Scientist: How can a small helical binder cover exposed hydrophobic side chains while also satisfying the charged and polar groups among them? That is the problem at this site on vacuolar protein-sorting-associated protein 36.

The target is: MGTPTRSPGTHGSGTHYHMQLAKQLGDILLAPLEERGGMMALTEVYCLVNRARGMELLSPEDLVNACKMLEPLKLPLRLRIFDSGVMVVQLQSHSEEEMIASALDNVSEKGSLTSEEFAKLLGLSVLLAKERLLLAEKMGHLCRDDSVEGLRFYPNLF

The 78-residue starting binder is: SEEELYEEKAREFLERVEEIAERRGVDLEGEGPIDRDAFQEFFILYVDYRPYVDSKIDNELFDEGRELIERLFRRALQ

Modelled complex:
Amino acid sequence: MGTPTRSPGTHGSGTHYHMQLAKQLGDILLAPLEERGGMMALTEVYCLVNRARGMELLSPEDLVNACKMLEPLKLPLRLRIFDSGVMVVQLQSHSEEEMIASALDNVSEKGSLTSEEFAKLLGLSVLLAKERLLLAEKMGHLCRDDSVEGLRFYPNLF
Amino acid sequence: SEEELYEEKAREFLERVEEIAERRGVDLEGEGPIDRDAFQEFFILYVDYRPYVDSKIDNELFDEGRELIERLFRRALQ
């Protein structure tokens, strides 16, 4: 099936369009998400979806509205927004507690990590590695040193 | 070298982002909304330079470009 097109100006038709797009996202994104540690930045999703469409670019708003339908449609994906405002799609099976524990374990093992070092360890983008470290810090497990060399995270030994 | 090529491409990306911003009157350092068409022009440019992002080469200049396109995406949603 081709990419869904936006319905001409009718009330309620936008919701149907976004539900159809969400179902396509579920089909398209499951394997890439598994390959990328269970999480993808929404701009990466936007690249993937628009490359698959091959025609008119999906609007950012339409992508976000479709992603908001993932959980209500009981698809195995969900939209998540970090405190920074970074938006991701992640697997429903993705454990936040395990993610936070992993960040603490890796930082503790190495003594400290930058976002770049953590990204290399996990095979993630620096953007997403940074969000994981920030979350672990927010939860009280890590603390940061913000220097000219960048952000470096240490175990919060209390 | 491959590292030099990637650095050159990252600089080109950022320069072209600035050209689009000037032409469309977008303040790249602002937090206000931007027009959807403006974002899509930035995004089309980003796609053209994406092979250097998908290579997983750790390039500081291009990491700034990724953070910029993330911010522009969010501004387009306002």

Colleague: The structures are models, so every effect on binding is a prediction rather than a measurement.

Scientist: Binder Gln40 touches target Leu57, and binder Leu77 rests against target Pro60, Glu61, Val64 and Met87. Do Q40A and L77W together leave the target bound more firmly?

Colleague: No, far less firmly, by prediction. No reliable bound arrangement emerges. Tryptophan may be too bulky, but this step cannot separate the replacements.

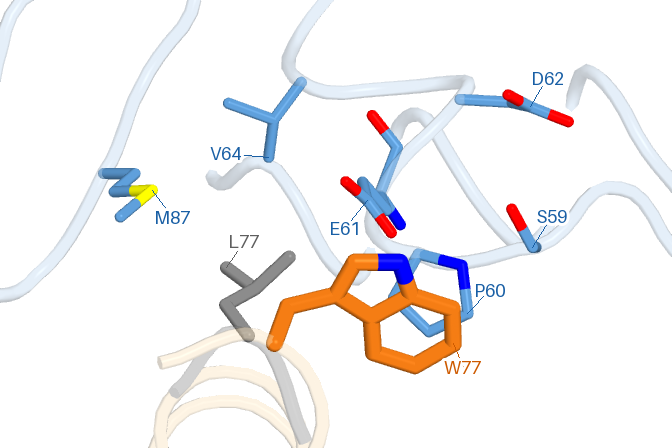
L77W overlaid on the earlier pose near target Pro60, Glu61, Val64 and Met87, with the old side chain gray, the new orange and target residues blue. Throughout, dashed lines are the polar contacts of just the one model drawn; the discussion ignores those that don't recur across predictions.

Scientist: Binder Phe43 contacts target Tyr46 and Cys47. With F43M, which way would binding move?

Colleague: Probably nowhere. Methionine keeps the Tyr46 contact, and binder Val47 picks up Cys47, so a flexible hydrophobic chain seems an adequate substitute.

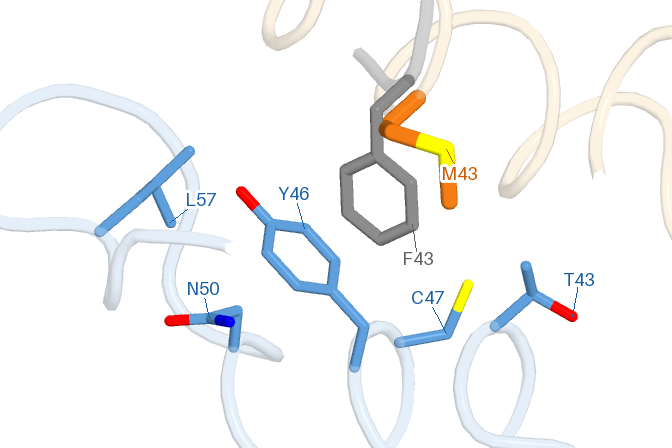
F43M beside target Tyr46 and Cys47.

Scientist: Binder Glu70 hydrogen-bonds to target Thr43 and touches Leu127. Should E70A be avoided?

Colleague: Yes, predicted binding drops sharply, and the model finds no convincing pose. Alanine lacks both the reach and the hydrogen-bond acceptor, which likely matters here.

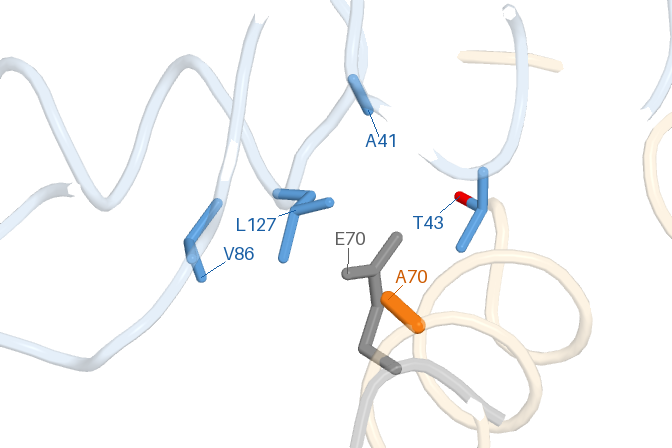
E70A near target Thr43, Val86 and Leu127.

Scientist: Binder Tyr46 touches target Cys47, while binder Asp63 grazes target Val126. Would Y46F with D63E make binding worse or better?

Colleague: Neither, in the model. Phe46 has no consistent partner, while the longer Glu63 settles against Val126. The effects may be small or may cancel.

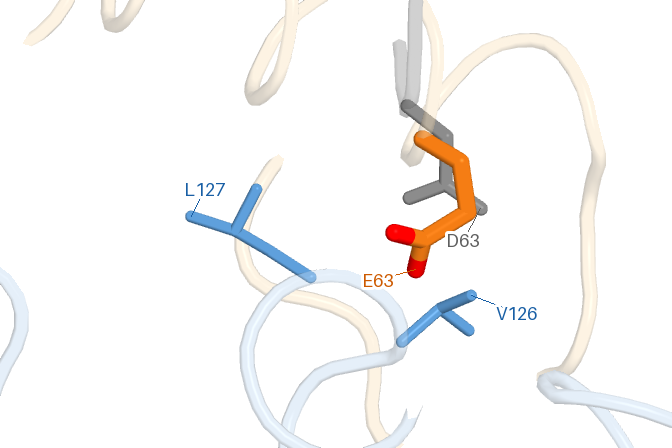
D63E near target Val126 and Leu127.

Scientist: Ile57, in a binder loop, makes no lasting contact with the target. Which direction does I57L take binding?

Colleague: No change is predicted. Leucine also stays clear, and binder Phe73 loses target Val64 without evident cost.

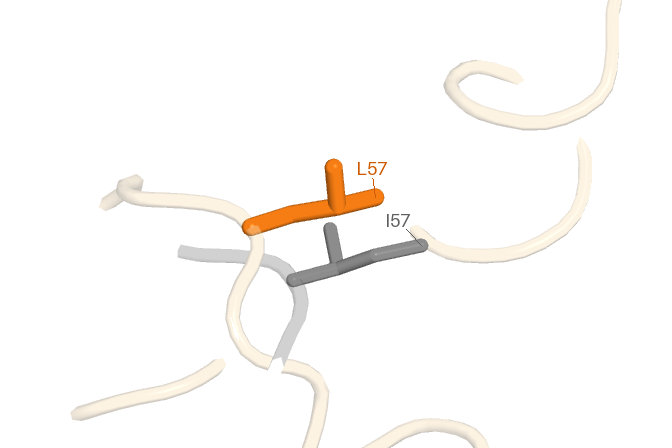
I57L, with no target residue close enough to draw.

Scientist: Binder Arg74 lies against target Gly85. Does R74K give a firmer hold than the best design so far?

Colleague: No, a much weaker one is expected, with no dependable pose. Lysine keeps the charge, so arginine's flat, hydrogen-bonding guanidinium group may be what suits this spot.

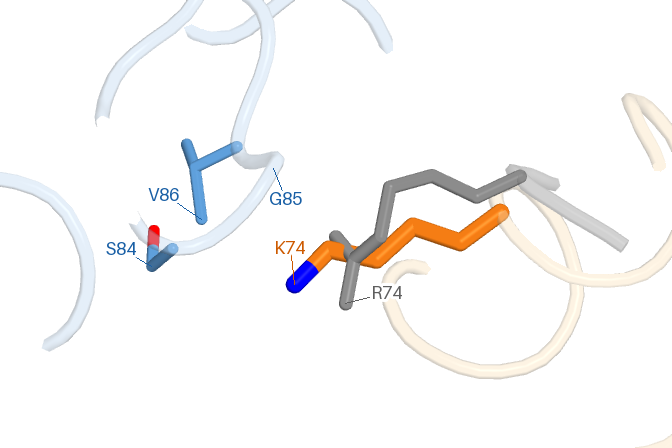
R74K beside target Ser84, Gly85 and Val86.

Scientist: Suppose we combine F43M and E70S, changing the binder's ring against target Tyr46 and Cys47 and its hydrogen bond to target Thr43. Where does binding go?

Colleague: Far downward, most likely, as the complex becomes uncertain. F43M alone is neutral, so suspicion falls on serine's short reach.

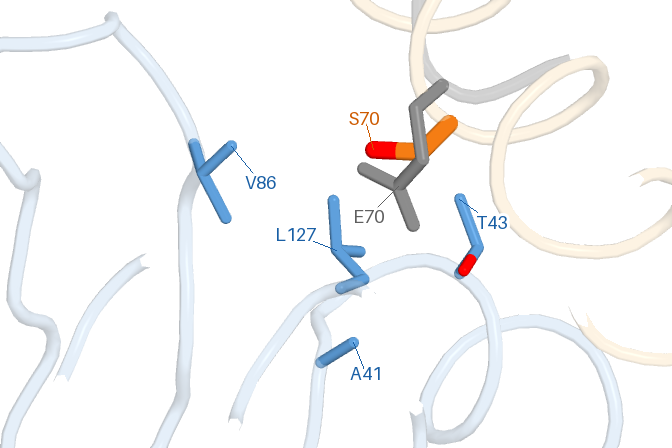
E70S near target Thr43, Val86 and Leu127.

Scientist: Neither Val47 in the binder's second helix nor Asp54 in its loop steadily touches the target. Should V47D with D54N be avoided?

Colleague: No, the pair boosts predicted binding, and both carry forward. Asp47 forms a salt bridge with target Arg51, while Asn54 finds no partner. The bridge is a plausible cause, though this step doesn't isolate it.

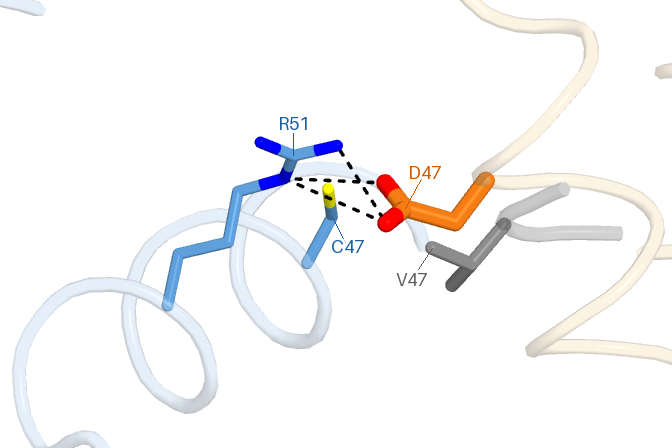
V47D beside target Cys47 and Arg51.

Scientist: Binder Arg50 now bridges to target Glu44 and touches Cys47, but sits near the target's positive Arg36 and Arg51. Would R50Y be worse or better?

Colleague: Neither, by prediction, so arginine stays. Tyrosine contacts target Cys47 and Arg51, and binder Asp47 gains a backbone hydrogen bond with Arg51. Relief from repulsion may offset the lost salt bridge.

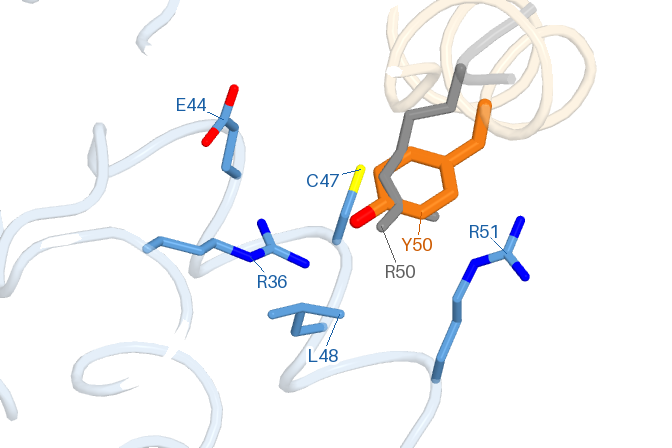
R50Y among target Arg36, Glu44, Cys47 and Arg51.

Scientist: Binder Arg66, originally paired with target Glu44, now only brushes Ser125. What direction does R66W take binding when combined with R50Y?

Colleague: Downward: modelled binding deteriorates. Tyr50 hydrogen-bonds to target Glu44, and Trp66 merely skims target Thr43. Since R50Y alone is neutral, the bulky tryptophan is the likelier burden.

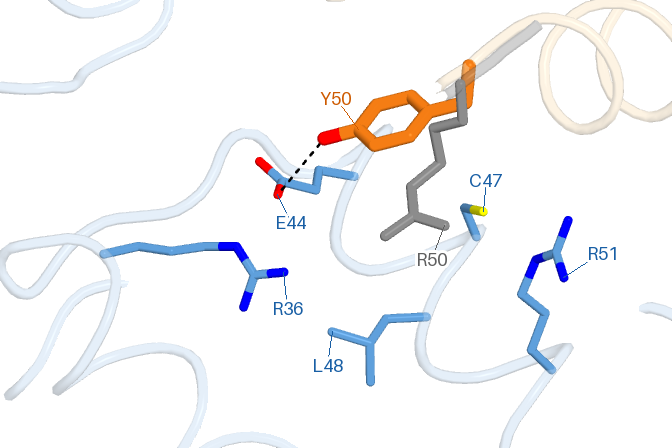
R50Y near target Glu44, Cys47 and Arg51.

Scientist: Does R66E alone, replacing that same arginine at the edge of target Ser125, strengthen the hold?

Colleague: Yes, a firmer hold is predicted, and we keep it. Glu66 hydrogen-bonds to Ser125 and leans on target Leu127. Binder Glu64 also reaches target Val126, and binder Phe73 reaches target Leu63. A slim hydrogen-bond acceptor seems to suit this loop better than arginine or tryptophan.

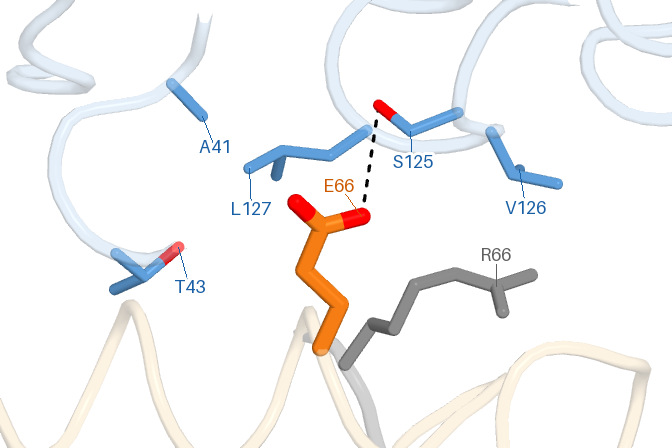
R66E beside target Ser125, Val126 and Leu127.

Scientist: Binder Ile69 touches target Thr43. Binder Arg74 now hydrogen-bonds to target Ser84's backbone and contacts Gly85 and Met87. With I69E and R74H, where would binding move?

Colleague: Steeply downward, most likely. Glu69 still meets Thr43, while His74 bonds to Gly85's backbone instead, and binder Glu70 loses its packing against Thr43. A partly buried carboxylate or histidine's shorter reach could be responsible.

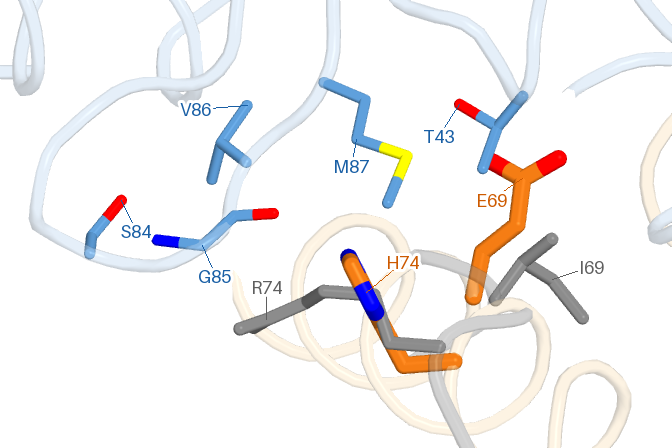
I69E and R74H near target Thr43, Ser84, Gly85 and Met87.

Scientist: Binder Ile57 still has no regular target partner. Should I57Y be avoided?

Colleague: No, it raises predicted binding and joins the best design so far. Tyrosine makes no steady contact either. Elsewhere, binder Arg36 bridges to target Glu61, and binder Phe43 and Tyr46 meet target Thr43, while some contacts lapse, including binder Phe43's with target Cys47. The ring may reposition the binder indirectly, but its own contacts offer no explanation.

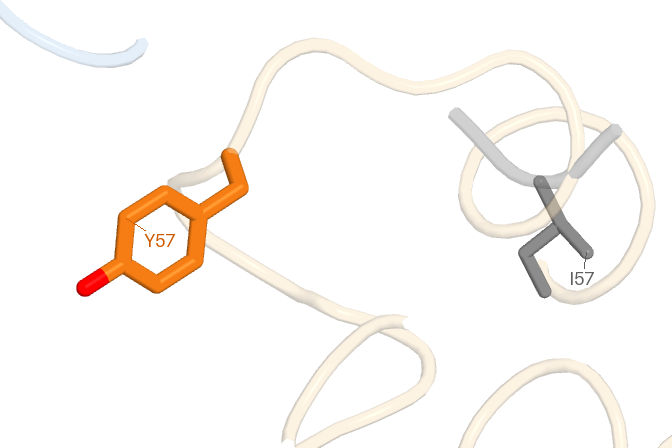
I57Y with the old binder overlaid on the new pose and no target residue within drawing range.

Scientist: Neighboring binder Lys56 also lacks a steady target contact. Would K56G be worse or better?

Colleague: Much worse, in the prediction. Gly56 faintly touches target Lys120, and those new contacts with target Glu61 and Thr43 disappear. Glycine's flexibility may unsettle the loop.

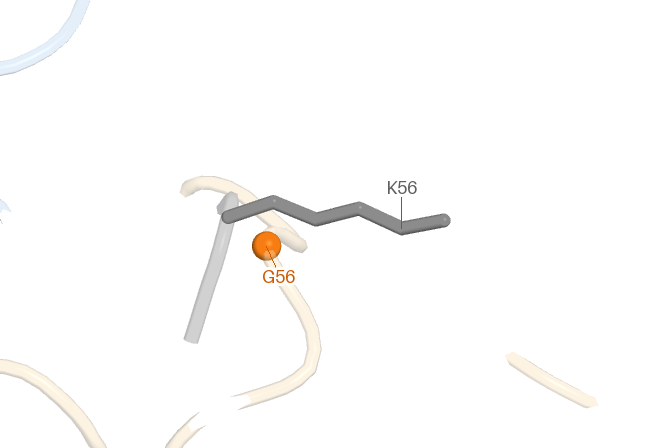
K56G, with no target residue near enough to show.

Scientist: Binder Glu70 now hydrogen-bonds to target Thr43 and rests on Val86 and Leu127. What direction does E70S take binding by itself?

Colleague: Downward, by prediction. Serine only grazes those residues and loses the hydrogen bond. As with alanine, the side chain is probably too short.

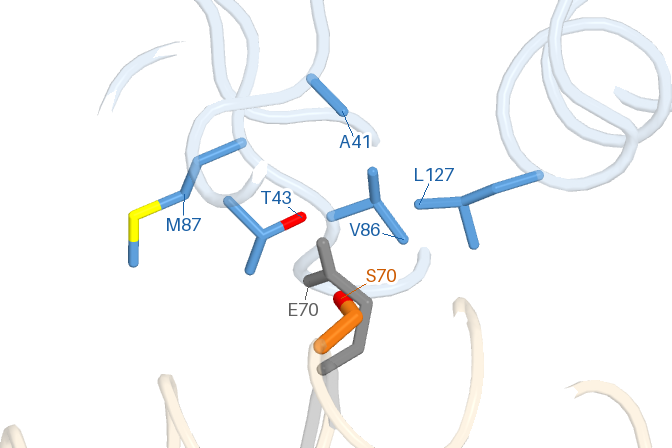
E70S near target Thr43, Val86 and Leu127.

Scientist: Binder Leu77 still sits against target Pro60, Glu61, Val64 and Met87. Does L77F bind the target more firmly?

Colleague: No, far less firmly in the model. Phenylalanine touches the same residues, but binder Phe43 and Tyr46 lose target Thr43. A larger ring may push the binder out of register, which would also fit the tryptophan result.

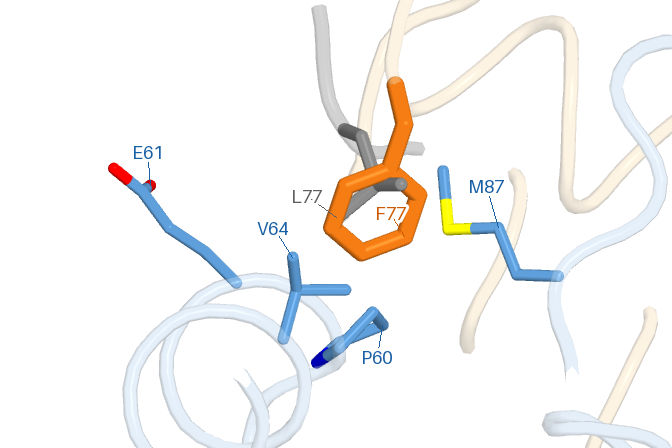
L77F against target Pro60, Glu61, Val64 and Met87.

Scientist: Binder Asp47 contacts target Cys47 and forms its salt bridge with Arg51. If D47V restores valine, where does binding move?

Colleague: Far downward, most likely. Valine scarcely reaches Cys47 and cannot pair with Arg51. Binder Asn54 remains, so this supports aspartate as the useful part of the earlier pair.

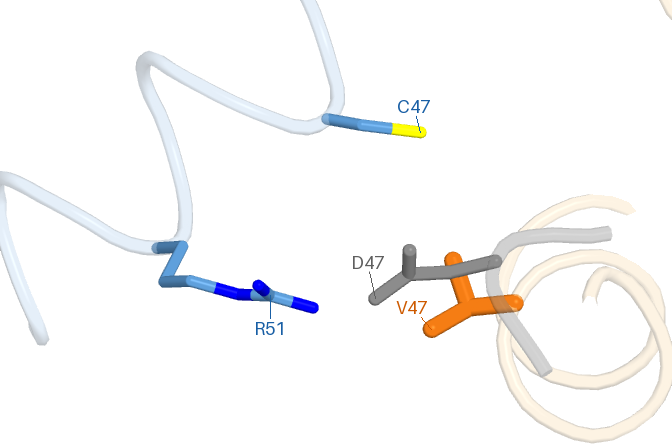
D47V beside target Cys47 and Arg51.

Scientist: Which design comes out best overall?

Colleague: The one carrying V47D, D54N, R66E and I57Y. It is predicted to bind far better than the start, with a confidently modelled interface.

Its sequence is: SEEELYEEKAREFLERVEEIAERRGVDLEGEGPIDRDAFQEFFILYDDYRPYVNSKYDNELFDEGEELIERLFRRALQ

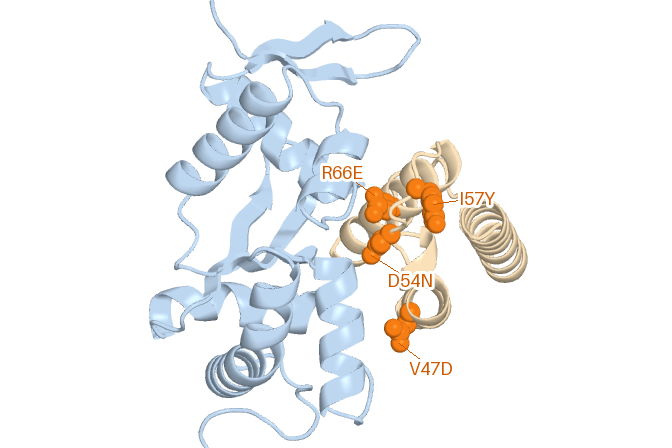
The final complex, with the target pale blue, the binder pale orange and side chains that differ from the start as orange spheres.

Scientist: So what does this target want from a binder?

Colleague: The predictions favor a hydrophobic center bordered by well-placed polar groups. Binder Phe39, Phe43, Phe73 and Leu77 cover the patch around target Tyr46, Pro60 and Val64. Methionine is tolerated at 43, but 77 prefers leucine to large rings.

Around that center, they favor binder aspartate at 47 for target Arg51, glutamate at 66 for the target's Ser125 to Leu127 stretch, glutamate at 70 for target Thr43, and arginine at 74 for the target backbone near Ser84 and Gly85. In the binder's loop, tyrosine at 57 is favored despite making no steady contact. The replacements to avoid, on these predictions, are short side chains at 70, lysine at 74, valine at 47 and glycine at 56.